The target was a HicB-like antitoxin domain-containing protein from Eubacteriaceae. Its binding site ran across strands bearing aliphatic and tyrosine side chains, with neighbouring loops and charged helical residues.

Target sequence: MLKIYPAVYHTEDGKIICHFPDLPEVPAFSGEDKESVAEKAKEVLGRYYVKKSQDRETIPDPSNARLMQAEGDDVIEYVYTDIDQYWDNTKAKEIWV

The starting design was a 67-residue minibinder: SNLKSMSLKELEEVLERVAKEFGEDPAKQVFDNVMEAIEQVPDDADLVAAAVVKDRTKELRKEKAAN

The predicted pose of the binder on its target:
């Protein structure tokens, strides 16, 4: 099952910081470069979605990235992932959001 | 920085190149992934298509280089 959400990236103190505007409960995360943070964003999204689904909590719908405004050095990109790989109950118990 | 978009014509051209480089089955999978993602954000279909194609093409090239 494929899921897609817009993500916002910016640079702070030489690191790339990413967050999902639609998912305020998900803490921002960082990495050394855009590509590595973008790959991490797939896992962050997938694990969050599975956790919320397992807890039977509501999950916000994805926003329209075209309507979002980038501020400063912000970069907006869709993050796309297949969440089926994250349904492993053993790994789900290890997830921290 | 700026959001990248993909027209229907560009999508058809990219899928044709994917089929030529990786085969018809990978190209069909990319198309199906694009359509499934567009259903979630239909008003952004062109931006969604660009993002999915970029990601899938990158993964296909990584798999080919690893073999």
């Amino acid at each position: 099952m494929l899921k897609i959400y817009p993500a916002v990236y910016h640079t702070e103190d030489g690191k790339i910081i990413c967050h999902f505007p639609d998912l305020p409960e998900v803490p921002a995360f960082s990495g050394e470069d855009k590509e590595s943070v973008a790959e991490k964003a797939k896992e962050v999204l997938g694990r969050y979605y599975v956790k919320k689904s397992q807890d039977r909590e509501t999950i916000p719908d994805p926003s329209n990235a075209r309507l979002m405004q980038a501020e400063g050095d912000d970069v907006i990109e869709y993050v796309y992932t297949d969440i089926d790989q994250y349904w492993d109950n053993t790994k789900a118990k290890e997830i921290w959001v | 920085s700026n959001l990248k978009s993909m027209s229907l014509k560009e999508l058809e051209e990219v899928l044709e190149r994917v089929a030529k480089e990786f085969g018809e089955d990978p190209a069909k999978q990319v198309f199906d992934n694009v359509m499934e993602a567009i259903e979630q954000v239909p008003d952004d279909a062109d931006l969604v298509a660009a993002a999915v194609v970029k990601d899938r093409t990158k993964e296909l090239r990584k798999e080919k280089a690893a073999n």

All structures and binding outcomes described here were computed, and none was measured in an assay.

Initially, the binder's second helix lay along target Leu2, Lys3 and Ile4, and the loop after it reached the target stretch from Pro62 to Arg66. Its third helix crossed target Tyr78 and Tyr80 toward Glu35, Glu39 and Lys42. Each candidate was made from the best design so far and compared with it.

The first candidate, L3F, ranked about level with the starting design. Binder Leu3, in a loop, rested against target Ala65 and Ile76. Phenylalanine kept those contacts and also reached Arg66, but the larger ring brought no clear benefit, so leucine stayed.

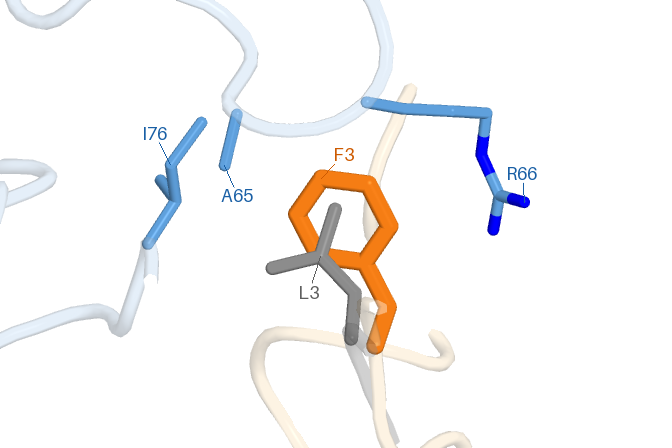
L3F is shown with the old side chain in gray, the new one in orange, and target Ala65, Arg66 and Ile76 in blue. Each close-up shows one of several predicted models, with close polar atoms joined by dashes; the description keeps to bonds found in a majority of the models.

D55W, in the third helix, was predicted to diminish binding. Binder Asp55 touched target Tyr80 and formed a salt bridge with Lys42, although it sat near the like-charged Glu39. Tryptophan spread over target Ala38, Glu39, Lys42, Val79 and Tyr80 and hydrogen-bonded to the Tyr78 backbone, while binder Lys62 gained a salt bridge to Glu39. These additions apparently did not make up for losing the original charge pair or accommodating a bulky ring.

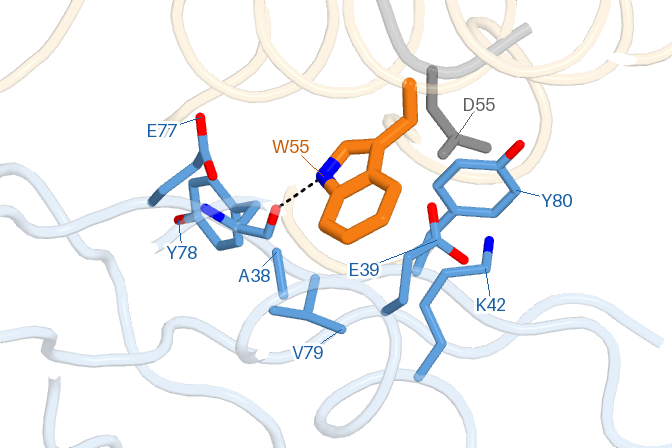
D55W is shown among target Ala38, Glu39, Lys42, Tyr78, Val79 and Tyr80.

With V52E, the design ranked far lower. Binder Val52, in the third helix, had lain against target Tyr80, whereas the glutamate variant could not be placed reliably on the target. A likely reason was the cost of removing water from a carboxylate to set it against an aromatic ring.

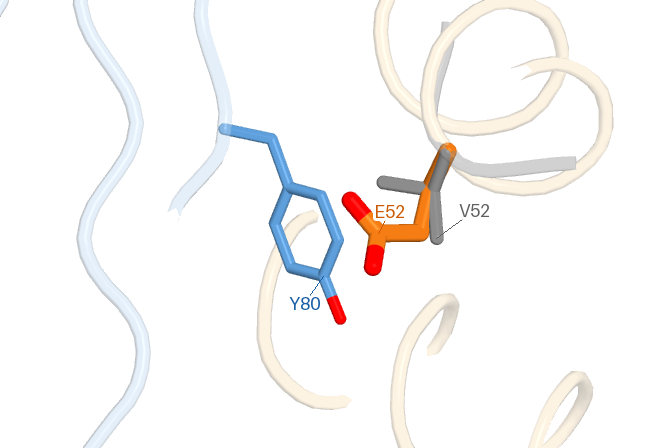
V52E is overlaid on the earlier design's pose beside target Tyr80.

The conservative mutation V48I left the ranking essentially unchanged. Valine and isoleucine both contacted target Ile4 and Tyr78 from the third helix. This nonpolar patch seemed to accept an extra carbon without rewarding it, and valine was retained.

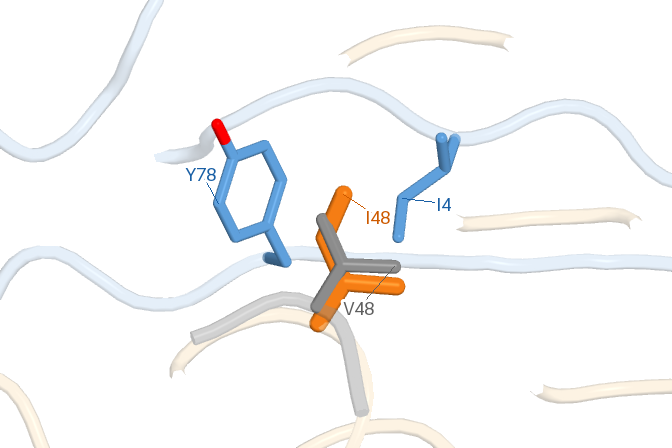
V48I appears with target Ile4 and Tyr78.

The candidate carrying D44Y ranked lower. From the loop, binder Asp44 had touched target Asn64 and Tyr78, hydrogen-bonded to Tyr78 and the backbones of Ala65 and Arg66, and formed a salt bridge with Arg66. Tyrosine replaced this network with a hydrogen bond to the Pro62 backbone and contacts with Ser63, Asn64 and Tyr78. Binder Gln40 also lost hold of target Ile4, and binder Val41 of Pro62. A compact carboxylate probably suited this cluster of hydrogen-bond donors better.

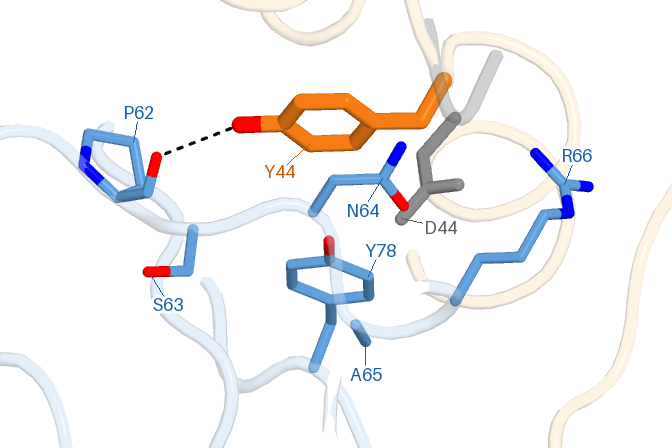
D44Y is shown beside target Pro62, Ser63, Asn64, Ala65, Arg66 and Tyr78.

R56Q made little difference to predicted binding and was not kept. Glutamine leaned on target Tyr80 from the third helix, as arginine had. Elsewhere, binder Ala37 reached Tyr80, binder Lys62 paired with target Glu39, and binder Asp55 no longer sat close to that glutamate. The positive charge at position 56 thus appeared dispensable.

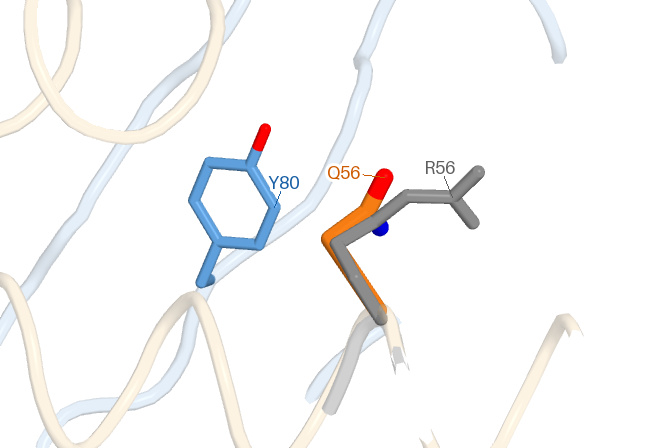
R56Q is shown next to target Tyr80.

In the second helix, A37M was predicted to diminish binding. Binder Ala37 touched only target Ile4, while methionine also reached Leu2 and Tyr80. However, binder Gln40 lost its hydrogen bond to the Ile4 backbone. The long, flexible side chain may have gained its contacts at a neighbour's expense.

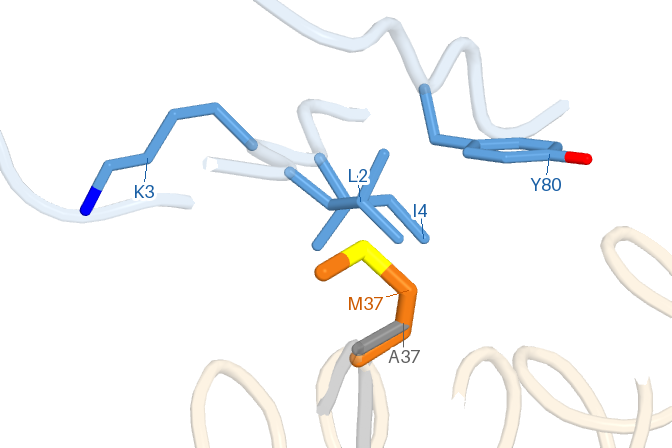
A37M appears among target Leu2, Lys3, Ile4 and Tyr80.

V48R ranked far lower than the best design so far. No dependable bound arrangement emerged, so there were no new contacts to interpret. Since the patch formed by target Ile4 and Tyr78 had accepted both valine and isoleucine, arginine was probably too long and too polar for it.

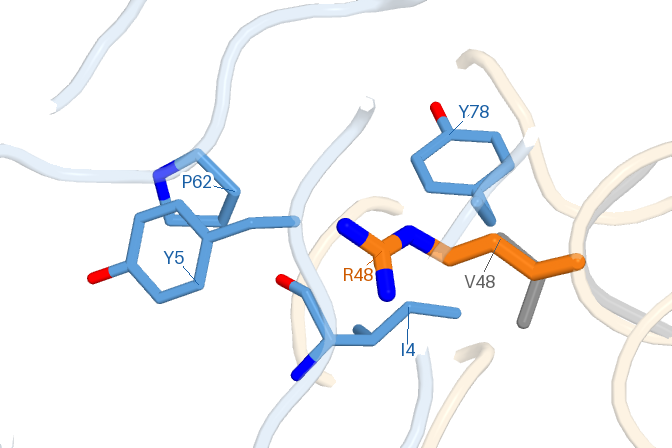
V48R is laid onto the earlier design's pose with target Ile4, Tyr5, Pro62 and Tyr78.

The loop mutation V41Y was predicted to diminish binding sharply. Binder Val41 had nestled against target Pro62 and Tyr78, but with tyrosine the binder's placement became uncertain. The space that held a small branched side chain may have been too tight for a phenol ring.

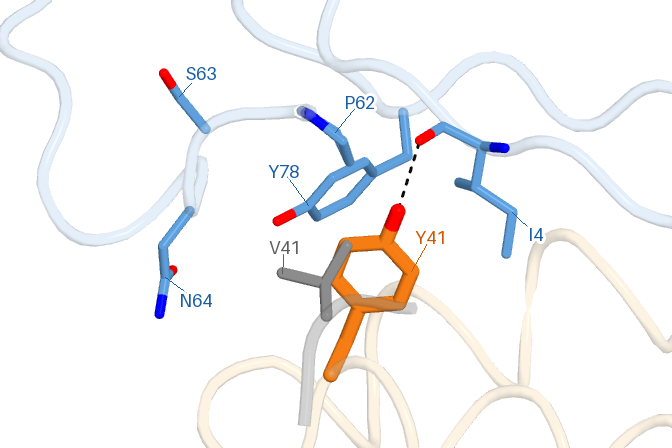
V41Y is shown near target Ile4, Pro62, Ser63, Asn64 and Tyr78.

A51L, in the third helix, ranked far lower. Binder Ala51 only grazed target Tyr78, whereas leucine pressed on Tyr78 and Tyr80. Binder Val41 gained contact with target Ile4, but binder Asp44 parted from Asn64, binder Leu47 parted from Tyr78, and binder Lys54 lost its salt bridge to target Glu77. Leucine seemed to act as a wedge, a reminder that a residue making little contact need not have room to grow.

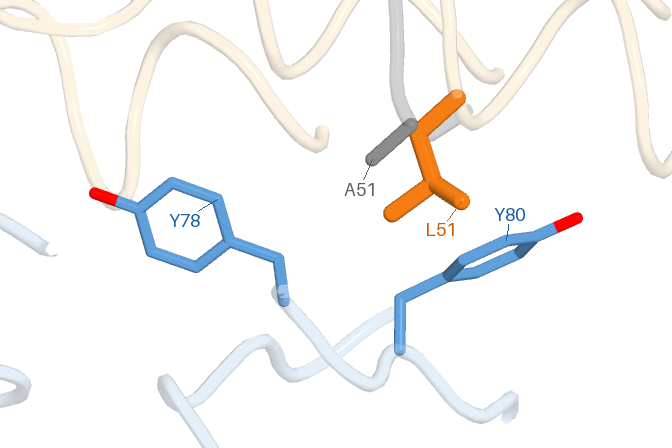
A51L is shown facing target Tyr78 and Tyr80.

Back in the loop, V41M ranked lower. Methionine kept valine's contacts with target Pro62 and Tyr78 and added Asn64, and binder Lys62 paired with target Glu35. Yet binder Gln40 lost its contact with target Lys3 and its hydrogen bond to the Ile4 backbone. Together with the tyrosine result, this suggested that position 41 had little tolerance for added bulk.

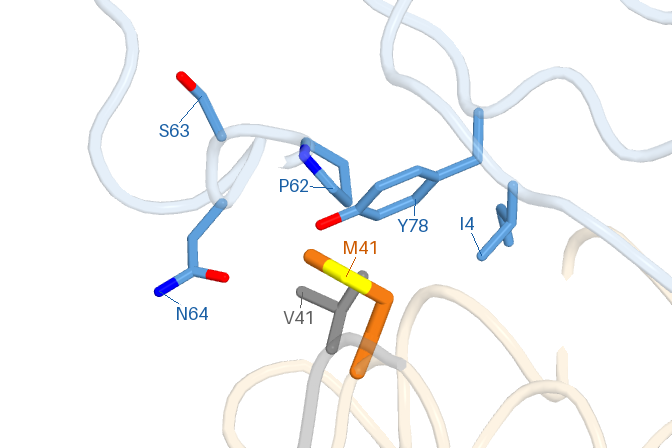
V41M appears beside target Ile4, Pro62, Ser63, Asn64 and Tyr78.

Predicted binding diminished greatly with A51P. Alanine's light touch on target Tyr78 gave way to a complex that could not be modelled with confidence. Proline lacks the backbone amide hydrogen used in helical hydrogen bonding, so it may have distorted the third helix.

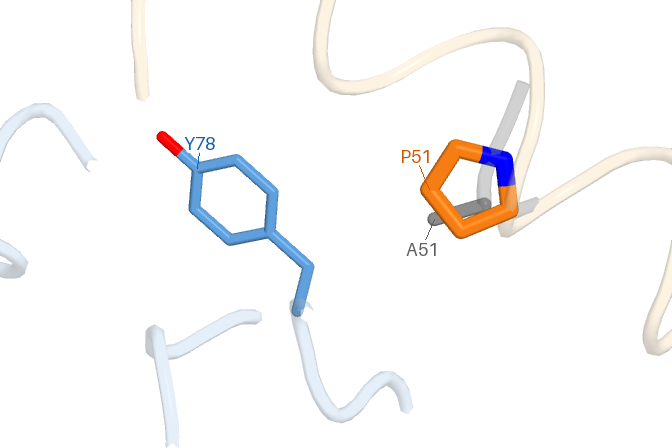
A51P is superimposed on the earlier design's pose near target Tyr78.

N33I, in the second helix, ranked about the same and was set aside. Binder Asn33 had touched target Leu2 and hydrogen-bonded to Tyr80, while isoleucine simply rested on Tyr80. Binder Lys62 gained a salt bridge to target Glu35, and binder Gln40 lost its Lys3 contact and its hydrogen bonds to the Leu2 and Ile4 backbones. Losing those bonds therefore did not always lower the ranking, which cautioned against blaming earlier declines on Gln40 alone.

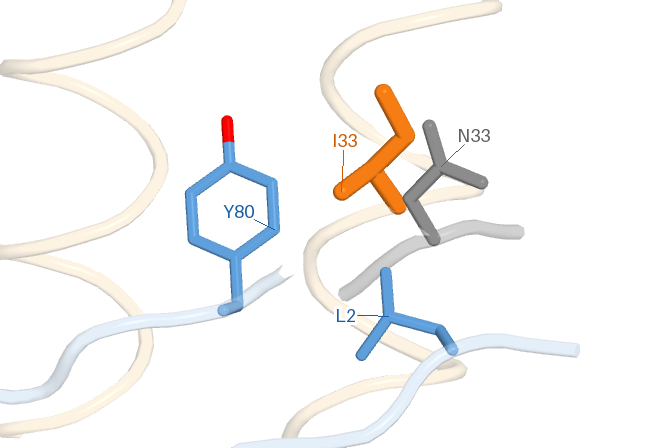
N33I is shown with target Leu2 and Tyr80.

D46Q had no clear effect on predicted binding. Binder Asp46, early in the third helix, had formed a salt bridge with target Arg66. Glutamine made no lasting target contact, but the backbone of binder Asp43 gained a hydrogen bond to Arg66, perhaps compensating. The starting sequence remained the best design so far.

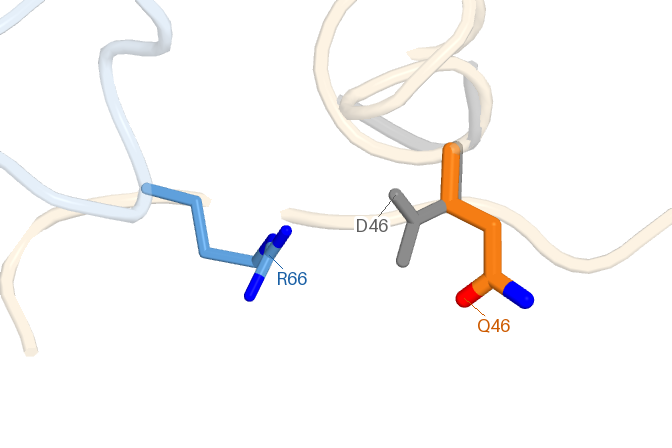
D46Q appears alongside target Arg66.

A37L ranked far higher and became the best design so far. Where alanine had met only target Ile4, leucine contacted Leu2, Lys3, Ile4 and Tyr80. Binder Arg56 lost contact with Tyr80, but binder Gln40 kept its hydrogen bonds. Because methionine had ranked lower here, hydrophobic bulk alone could not explain the gain. Leucine's shorter, branched shape probably filled the space with less disturbance.

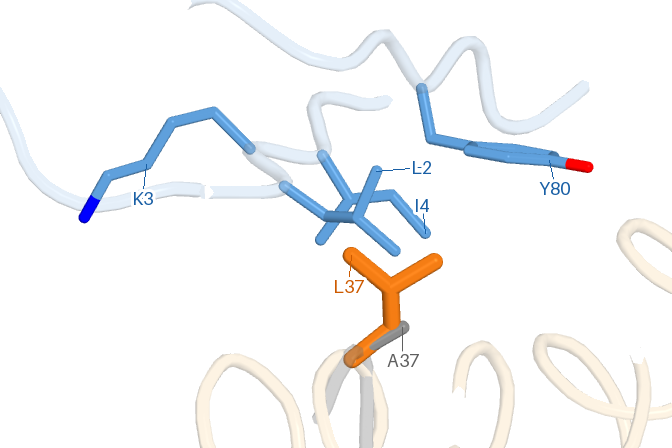
A37L is shown among target Leu2, Lys3, Ile4 and Tyr80.

Added to the design carrying A37L, L47I was predicted to boost binding further and was kept. Both leucine and isoleucine lay against target Arg66 and Tyr78 from the third helix, so the contacts did not explain the gain. A subtle difference in fit was one possibility.

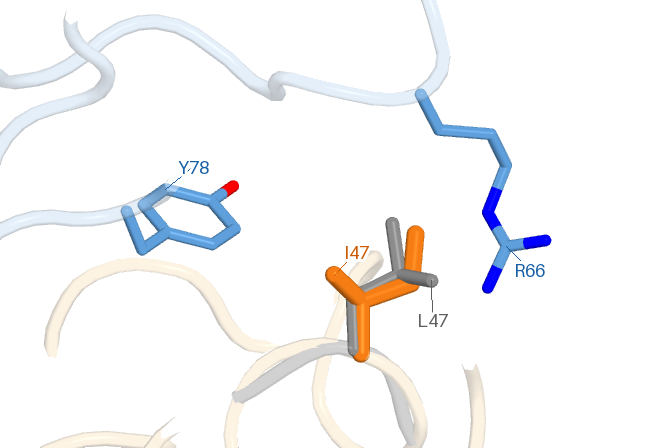
L47I is shown against target Arg66 and Tyr78.

The best design overall combined A37L and L47I. It ranked far higher than the starting design, and its interface was predicted with confidence.

Final sequence: SNLKSMSLKELEEVLERVAKEFGEDPAKQVFDNVMELIEQVPDDADIVAAAVVKDRTKELRKEKAAN

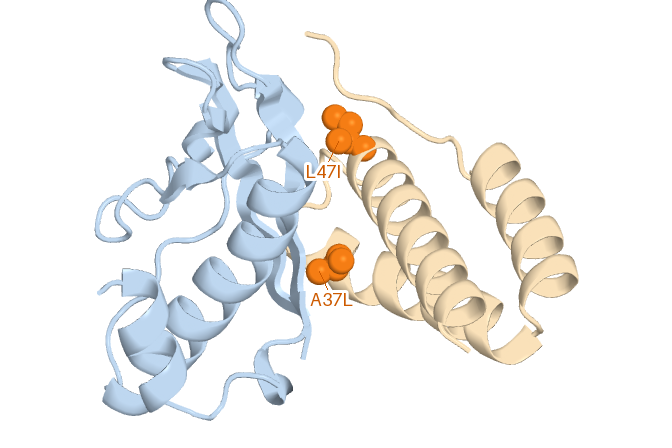
The final complex is shown with the target in pale blue, the binder in pale orange, and the side chains changed by A37L and L47I as orange spheres.

For this target, the predictions favored closely fitted aliphatic side chains over the surface formed by Leu2, Ile4, Tyr78 and Tyr80. On the binder, that meant leucine at 37, isoleucine at 47, valine at 41 and 52, valine or isoleucine at 48, and a small alanine at 51. Around that core, they favored keeping binder Asp44 for its network with target Ala65, Arg66 and Tyr78, and binder Asp55 opposite target Lys42. Binder Glu36 and Gln40, never mutated, supplied hydrogen bonds to the target backbone, while positions 3, 33, 46 and 56 tolerated the replacements tried without benefit.

The predictions disfavored charged residues at 48 or 52, larger side chains at 41 or 51, proline within the third helix, methionine at 37, and aromatic rings in place of binder Asp44 or Asp55. Matching the shape of the site appeared to matter more than reaching additional target residues.